# Fitting a minibinder to a YCII-related domain

The target, a YCII-related domain-containing protein from Micrococcaceae, offers a site where aromatic and methionine side chains lie among acids, amides and exposed backbone. Covering nonpolar surface is generally favorable, but a polar group that loses its water needs a new partner. A binder has to manage both at once.

Target sequence: MPQFMISVWHAPGIQQRPTGPYGSEEEMQAAFQAVGEFNEQLQAEGAWVFACGLDAPELASVVDGRREEPRVTQGPLAKSMESMGGFWIVEASGPEQAREIATRASRACGQRVELRPLQG

Starting binder, 90 residues: MKITEEQLEELYKLLNSDDIEAAVKEIAKYVKTKEQREQFEEYMKKKGVSEEVIKLFLIMAKLYNNGMLSSNMRELFKRMIERKLKELKQ

Backbone model:
């Protein structure tokens, strides 16, 4: 069955705010409850493969081992750009079902999501 | 599968400790299905835990099990739980 990544992205600085991308503690709590319910729906539907939140991009590093001496620099690869905050890997019968799942993910977390098919 | 009464009492003791993160991790180990969440809710209500505190622990445990419980979420829910517990001790 085809697999897709559904990912949430944040502008620089968003993850450092006390309520992240949300305008209030109430909004943040409601989103987390909705995401928990959405995750449960995916598992019940047999569409869940994996999901994970990522730490802030300030904790990332860029590792370039293409040369004799590897190079490591602090921070995200694309500086001053949006960075991935988290993702789901889901199974869907095709692009139409995958878009339906991504729509529910976007509504649950209250954020735009990127839907991208996995190679295979 | 049902949670044993002994396991529920151990969770209750952790829930009443000052270590909210330890309580969340242990709840997440035992409370994974809808039936187990209902057992947990029933037991904790019987022990006098407020419904709001029960709900906050269950949200955290579910997100923890799904790999989605961030440090910001933990801090928010800890503050909400601590505020609710202080209100009950007036």
């Amino acid at each position: 069955m085809p697999q897709f990544m559904i990912s949430v992205w944040h502008a620089p600085g968003i993850q450092q705010r006390p309520t992240g991308p949300y305008g209030s503690e109430e909004e943040m709590q409601a989103a987390f409850q909705a995401v928990g319910e959405f995750n449960e729906q995916l598992q019940a539907e047999g569409a869940w493969v994996f999901a994970c939140g990522l730490d802030a991009p300030e904790l990332a590093s860029v590792v370039d081992g293409r040369r004799e001496e590897p190079r490591v620099t602090q921070g995200p690869l694309a500086k001053s750009m949006e960075s991935m905050g988290g993702f789901w890997i889901v199974e869907a019968s095709g692009p139409e079902q995958a878009r339906e799942i991504a729509t529910r993910a976007s509504r649950a977390c209250g954020q735009r999501v990127e839907l991208r098919p996995l190679q295979g | 599968m049902k949670i044993t009464e002994e396991q529920l009492e151990e969770l209750y003791k952790l829930l009443n400790s000052d270590d909210i993160e330890a309580a969340v991790k242990e709840i997440a180990k035992y409370v994974k299905t809808k039936e187990q969440r209902e057992q947990f809710e029933e037991y904790m209500k019987k022990k006098g835990v407020s419904e709001e505190v029960i709900k906050l622990f269950l949200i955290m445990a579910k997100l923890y099990n799904n790999g989605m419980l961030s440090s910001n979420m933990r801090e928010l829910f800890k503050r909400m739980i601590e505020r609710k517990l202080k209100e009950l001790k007036q």

The binder meets the site mainly through helix 4, helix 5 and the loop between them. All structures and binding outcomes here are computed, with no measurements behind them. Each step makes substitutions in the best design so far and is compared with it.

## Helix 4, helix 5 and the connecting loop

Step 1. What does N to F at position 66, on helix 4, do?

Prediction: The modelled interaction is about as strong as before, and N66 stays. Asparagine hydrogen-bonds to target N39 and rests against target W48. Phenylalanine gives up the bond but touches both residues, along with target E40 and Q43, so wider contact may offset the loss.

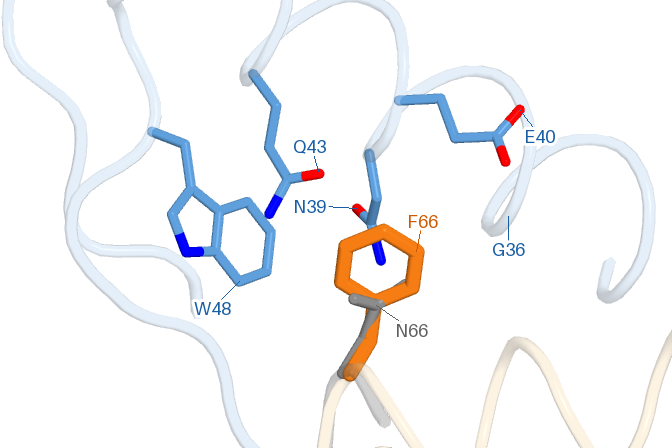
N to F at position 66, with the old side chain gray, the new one orange, and target G36, N39, E40, Q43 and W48 blue. Here and below, any dashes link polar atoms that lie close in one sampled model; the description keeps to bonds found in a majority of the models.

Step 2. What follows from F to E at position 77, on helix 5?

Prediction: There is a large predicted loss. F77 lies against target Q29 and F32, whereas the glutamate variant cannot be placed reliably on the target. Burying a charge beside an aromatic ring is a likely cost.

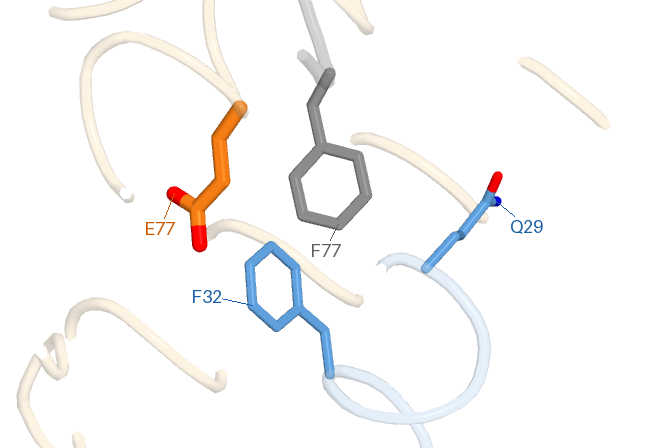
F to E at position 77, with target Q29 and F32.

Step 3. How does M to L at position 68, in the loop, fare?

Prediction: It comes out far behind in the prediction. M68 nestles against target A51 and W88, and with leucine no dependable binding arrangement emerges. Both side chains are nonpolar, which suggests that methionine's reach or unbranched shape matters here.

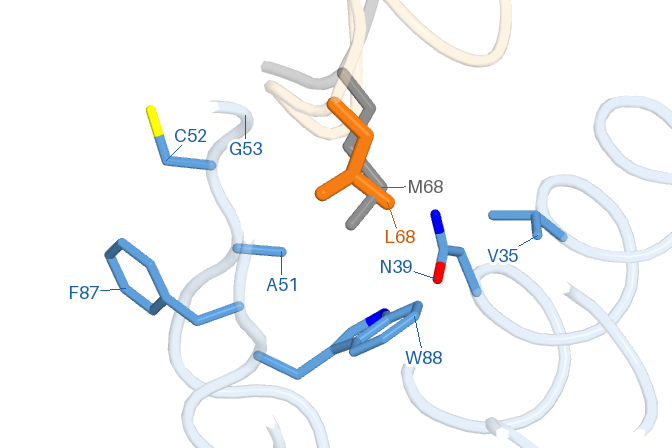
M to L at position 68, with target residues including V35, A51, F87 and W88.

Step 4. What happens with K to Q at position 62 together with L to A at position 76?

Prediction: Predicted affinity increases, and both substitutions are carried forward. On helix 4, Q62 trades lysine's salt bridge with target E40 for a hydrogen bond to the backbone of target G36. On helix 5, the smaller A76 loses contact with target E25 but keeps target M28, which binder F77 now reaches too. Neither substitution can be credited alone.

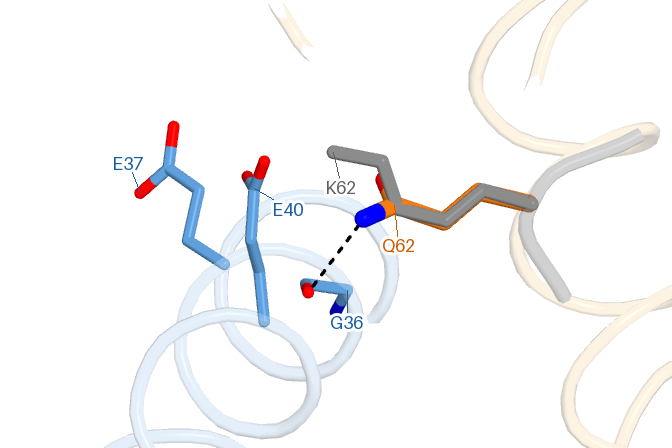
K to Q at position 62, with target G36, E37 and E40.

## Around the start of helix 5

Step 5. What is the effect of N to F at position 72?

Prediction: The modelled interaction gets stronger, so F72 is kept. Asparagine hydrogen-bonds to the backbone of target Q15, while the ring spreads over target P18, T19, G20 and M28. Binder R79 also gains a hydrogen bond to the backbone of target P18, although binder F77 loses target M28 and Q29. The newly covered surface plausibly outweighs what is given up.

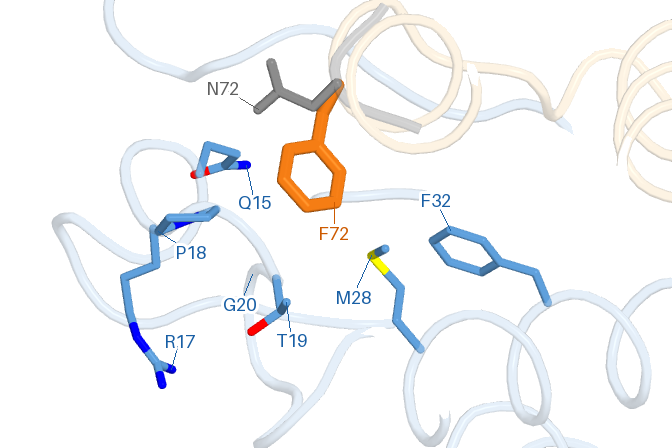
N to F at position 72, with target residues including Q15, P18, T19, G20 and M28.

Step 6. How does N to Y at position 66 compare?

Prediction: Predicted affinity decreases. Tyrosine still touches target N39 and W48 but lacks asparagine's hydrogen bond, and binder Q62 loses its bond to target G36. Since phenylalanine is tolerated in step 1, the cost may come from the added hydroxyl or from disturbing the newer neighbor, Q62.

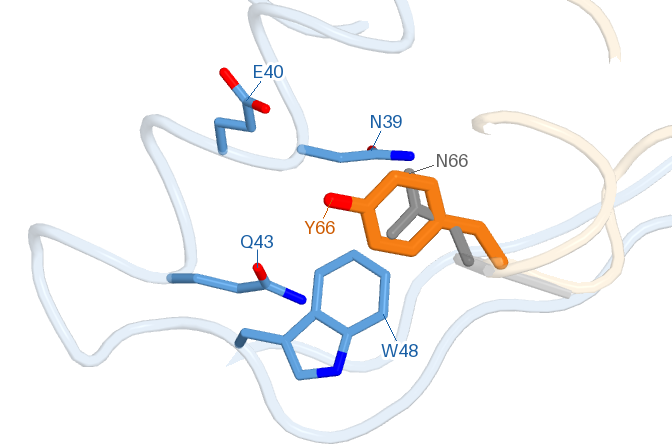
N to Y at position 66, with target N39, E40, Q43 and W48.

Step 7. What does G to W at position 67, in the loop, bring?

Prediction: It brings a predicted loss. The backbone hydrogen bond to target G53 survives and tryptophan adds contact with target C52, but binder F72 loses target P18 and M28. Bulk in the loop may shift the start of helix 5.

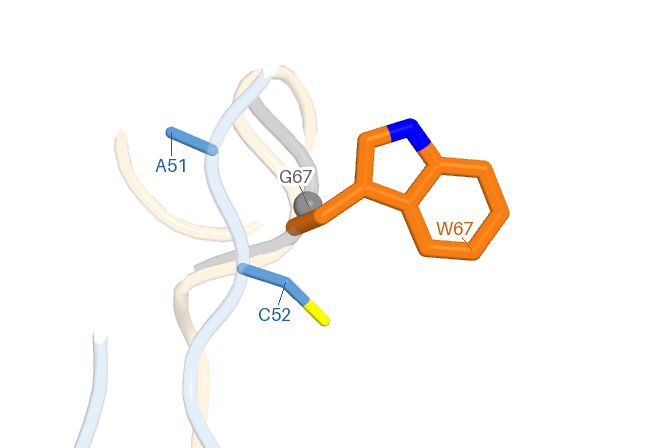
G to W at position 67, with target A51 and C52.

## Along helix 4

Step 8. What happens with K to Y at position 55?

Prediction: The modelled interaction gets weaker. Lysine hydrogen-bonds to target Q33, whereas tyrosine finds no lasting partner. The stiff ring seems poorly suited to this polar edge.

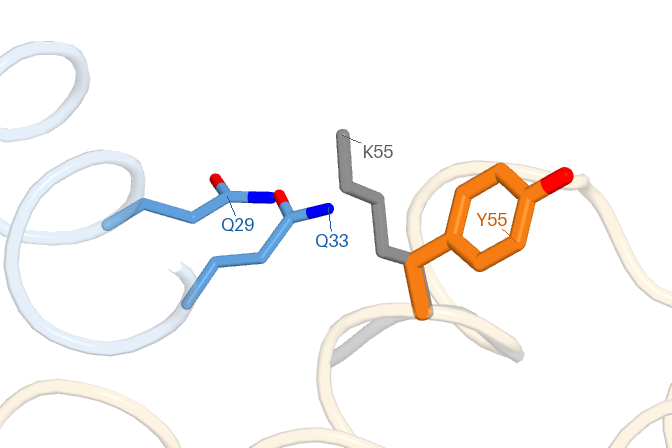
K to Y at position 55, with target Q29 and Q33.

Step 9. How does N to Q at position 66 fare?

Prediction: It comes out ahead in the prediction and joins the best design so far. Glutamine keeps the hydrogen bond to target N39 and also bonds to the backbone of target G36. Its extra methylene probably positions the amide better, even though contact with target W48 lapses, as does the backbone bond between binder G67 and target G53.

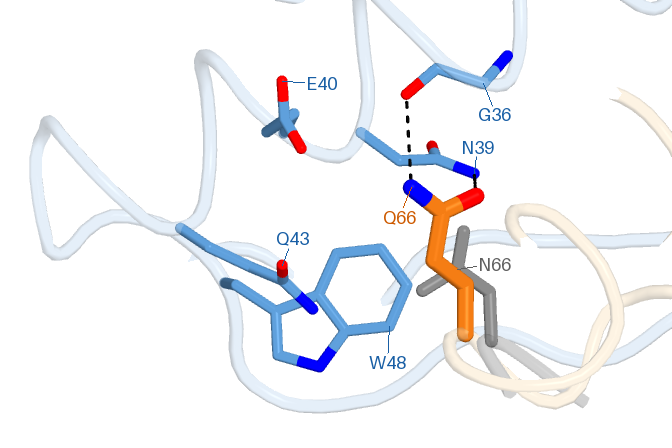
N to Q at position 66, with target G36, N39, E40, Q43 and W48.

## Along helix 5

Step 10. What follows from L to E at position 88?

Prediction: Predicted affinity is essentially unchanged, and binder L88 stays. Neither side chain makes sustained contact with the target, which probably explains why the new charge matters so little.

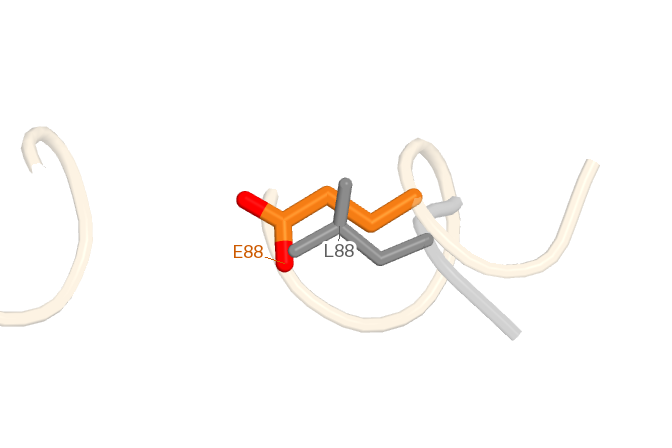
L to E at position 88, with no target residue near enough to draw.

Step 11. What is the effect of F to R at position 77?

Prediction: Predicted affinity decreases sharply. F77 sits against target F32, and the arginine variant has no trustworthy placement. Together with step 2, this suggests that the spot tolerates neither sign of charge.

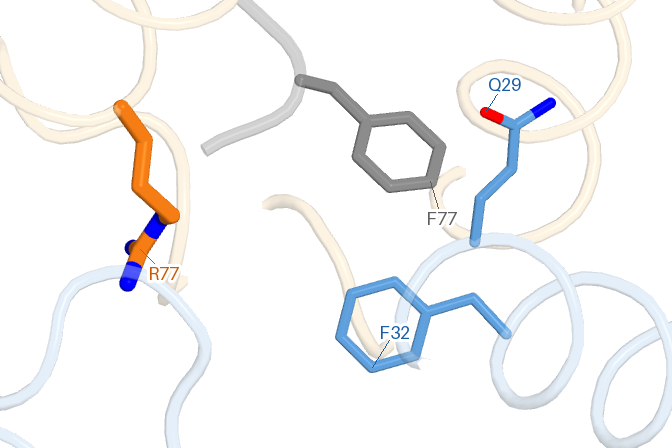
F to R at position 77, laid onto the earlier design's pose, with target Q29 and F32.

Step 12. What does F to D at position 72 do?

Prediction: The variant falls behind in the prediction. The ring covers target P18, T19, G20, M28 and F32, while aspartate only grazes target Q15. A short, charged side chain presumably cannot replace that broad, largely nonpolar contact.

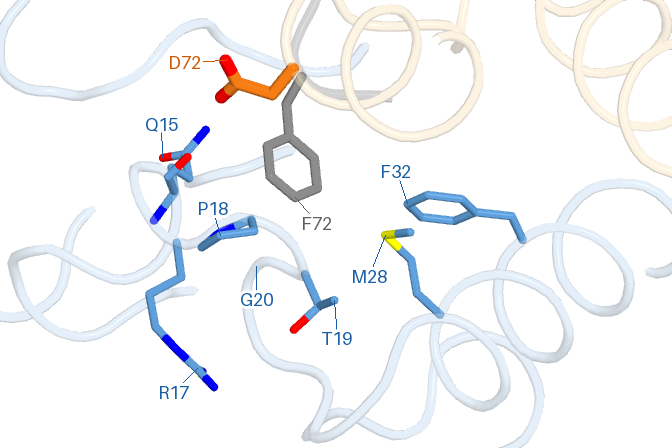
F to D at position 72, with target residues including Q15, P18, M28 and F32.

## Both helices against the target helix

Step 13. What happens with Q to F at position 66 plus M to A at position 80?

Prediction: The modelled interaction gets much weaker. F66 touches target N39, Q43 and W48 but cannot make glutamine's hydrogen bonds. A80 hardly reaches target E25 and Q29, where methionine lies, and binder F72 loses target P18 and M28. How the damage divides between the substitutions is unknown.

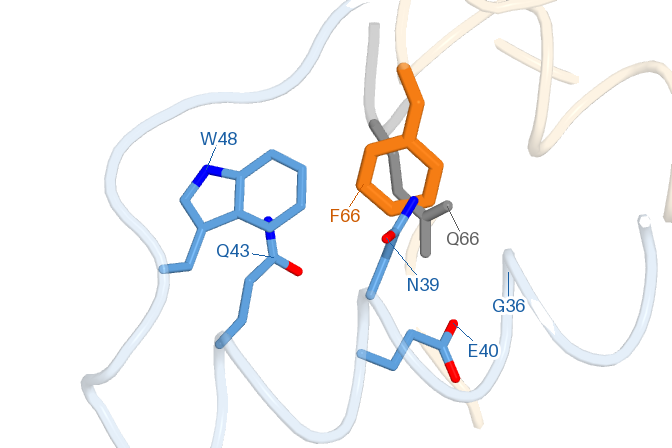
Q to F at position 66, with target G36, N39, E40, Q43 and W48.

Step 14. How does K to H at position 55 compare?

Prediction: The designs come out about level in the prediction, and K55 stays. By now lysine only brushes target Q29 and Q33, and histidine only brushes Q29. Unlike in step 8, there appears to be little to lose.

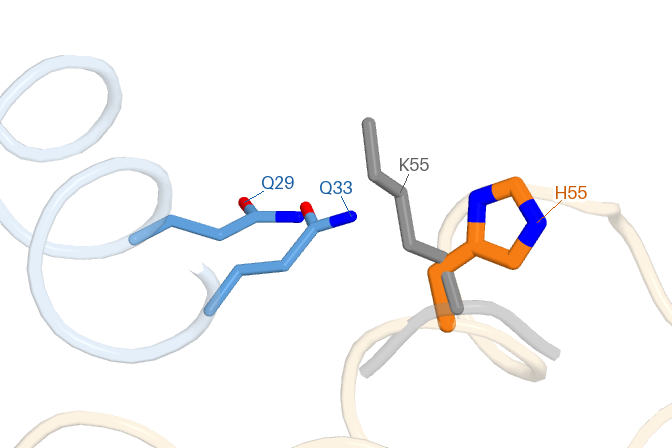
K to H at position 55, with target Q29 and Q33.

Step 15. What does F to L at position 77 bring?

Prediction: It brings a predicted gain, and L77 is carried forward. Both side chains rest on target F32, and leucine preserves the nonpolar character that glutamate and arginine remove. The contacts do not explain its advantage over phenylalanine.

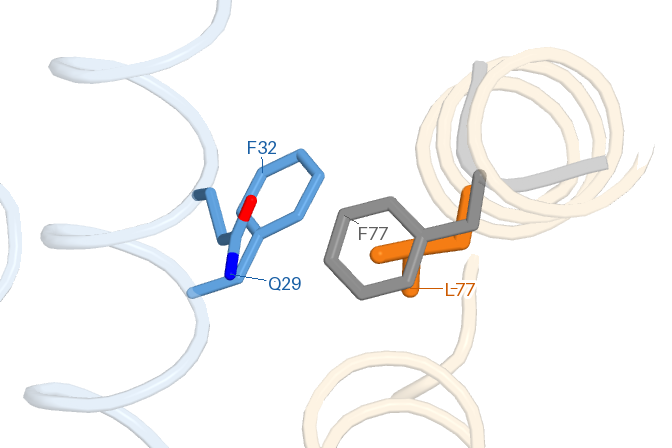
F to L at position 77, with target Q29 and F32.

Step 16. What follows from Q to L at position 66 combined with M to D at position 73?

Prediction: The predicted loss is large, and no convincing complex emerges. Leucine cannot supply glutamine's hydrogen bonds to target G36 and N39, and aspartate puts a charge where M73 meets target F32. Either substitution, or both, could be responsible.

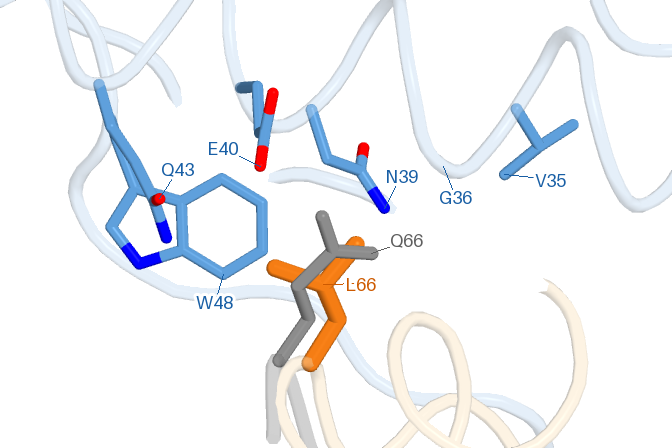
Q to L at position 66, laid onto the earlier design's pose, with target residues including G36, N39 and W48.

Step 17. How does A to G at position 76 fare?

Prediction: Predicted affinity decreases. Alanine's methyl group sits on target M28, which glycine scarcely reaches, and binder F72 loses target P18. Glycine's flexibility may also loosen helix 5.

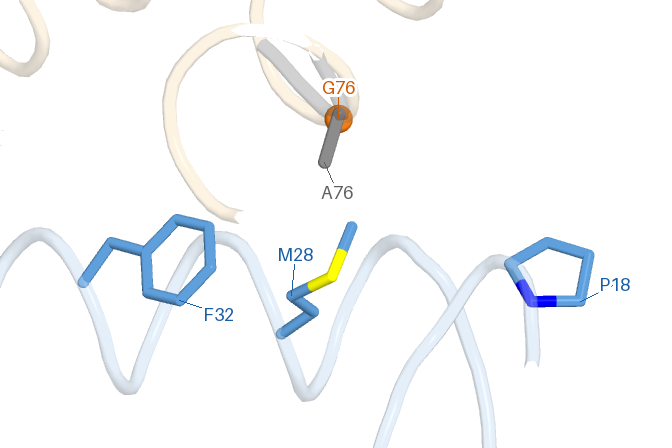
A to G at position 76, with target P18, M28 and F32.

## The whole interface

The best design overall comes from step 15. It carries K to Q at position 62, N to Q at position 66, N to F at position 72, L to A at position 76 and F to L at position 77. It comes out far ahead of the start in the prediction, with a confidently modelled interface.

Final binder: MKITEEQLEELYKLLNSDDIEAAVKEIAKYVKTKEQREQFEEYMKKKGVSEEVIKLFLIMAQLYNQGMLSSFMREALKRMIERKLKELKQ

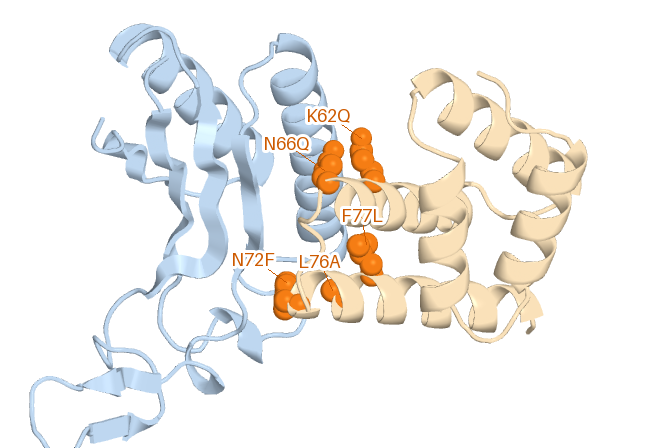
The final complex, with the target pale blue, the binder pale orange and the side chains that differ from the start as orange spheres.

The predictions favor a nonpolar center around target F32, supplied by binder I59, L63, F72, M73 and L77. They favor an aromatic ring at position 72 to cover the target loop from P18 to G20, and leucine at position 77. Methionine is preferred to leucine at position 68, where it meets target W48, A51 and W88, and alanine to glycine at position 76, against target M28.

Beside that center, the predictions favor glutamine at position 66, bonding to target N39 and the backbone of target G36. Binder Q62 bonds to target G36 and E40, though its own contribution is never isolated. Salt bridges from binder R37 to target E40 and from binder R83 to target E25 are present but untested.

The predictions argue against charge at position 77, aspartate at 72, tryptophan at 67 and tyrosine at 55 or 66. Aspartate at 73 and alanine at 80 are also suspect, although each is seen only alongside the loss of binder Q66.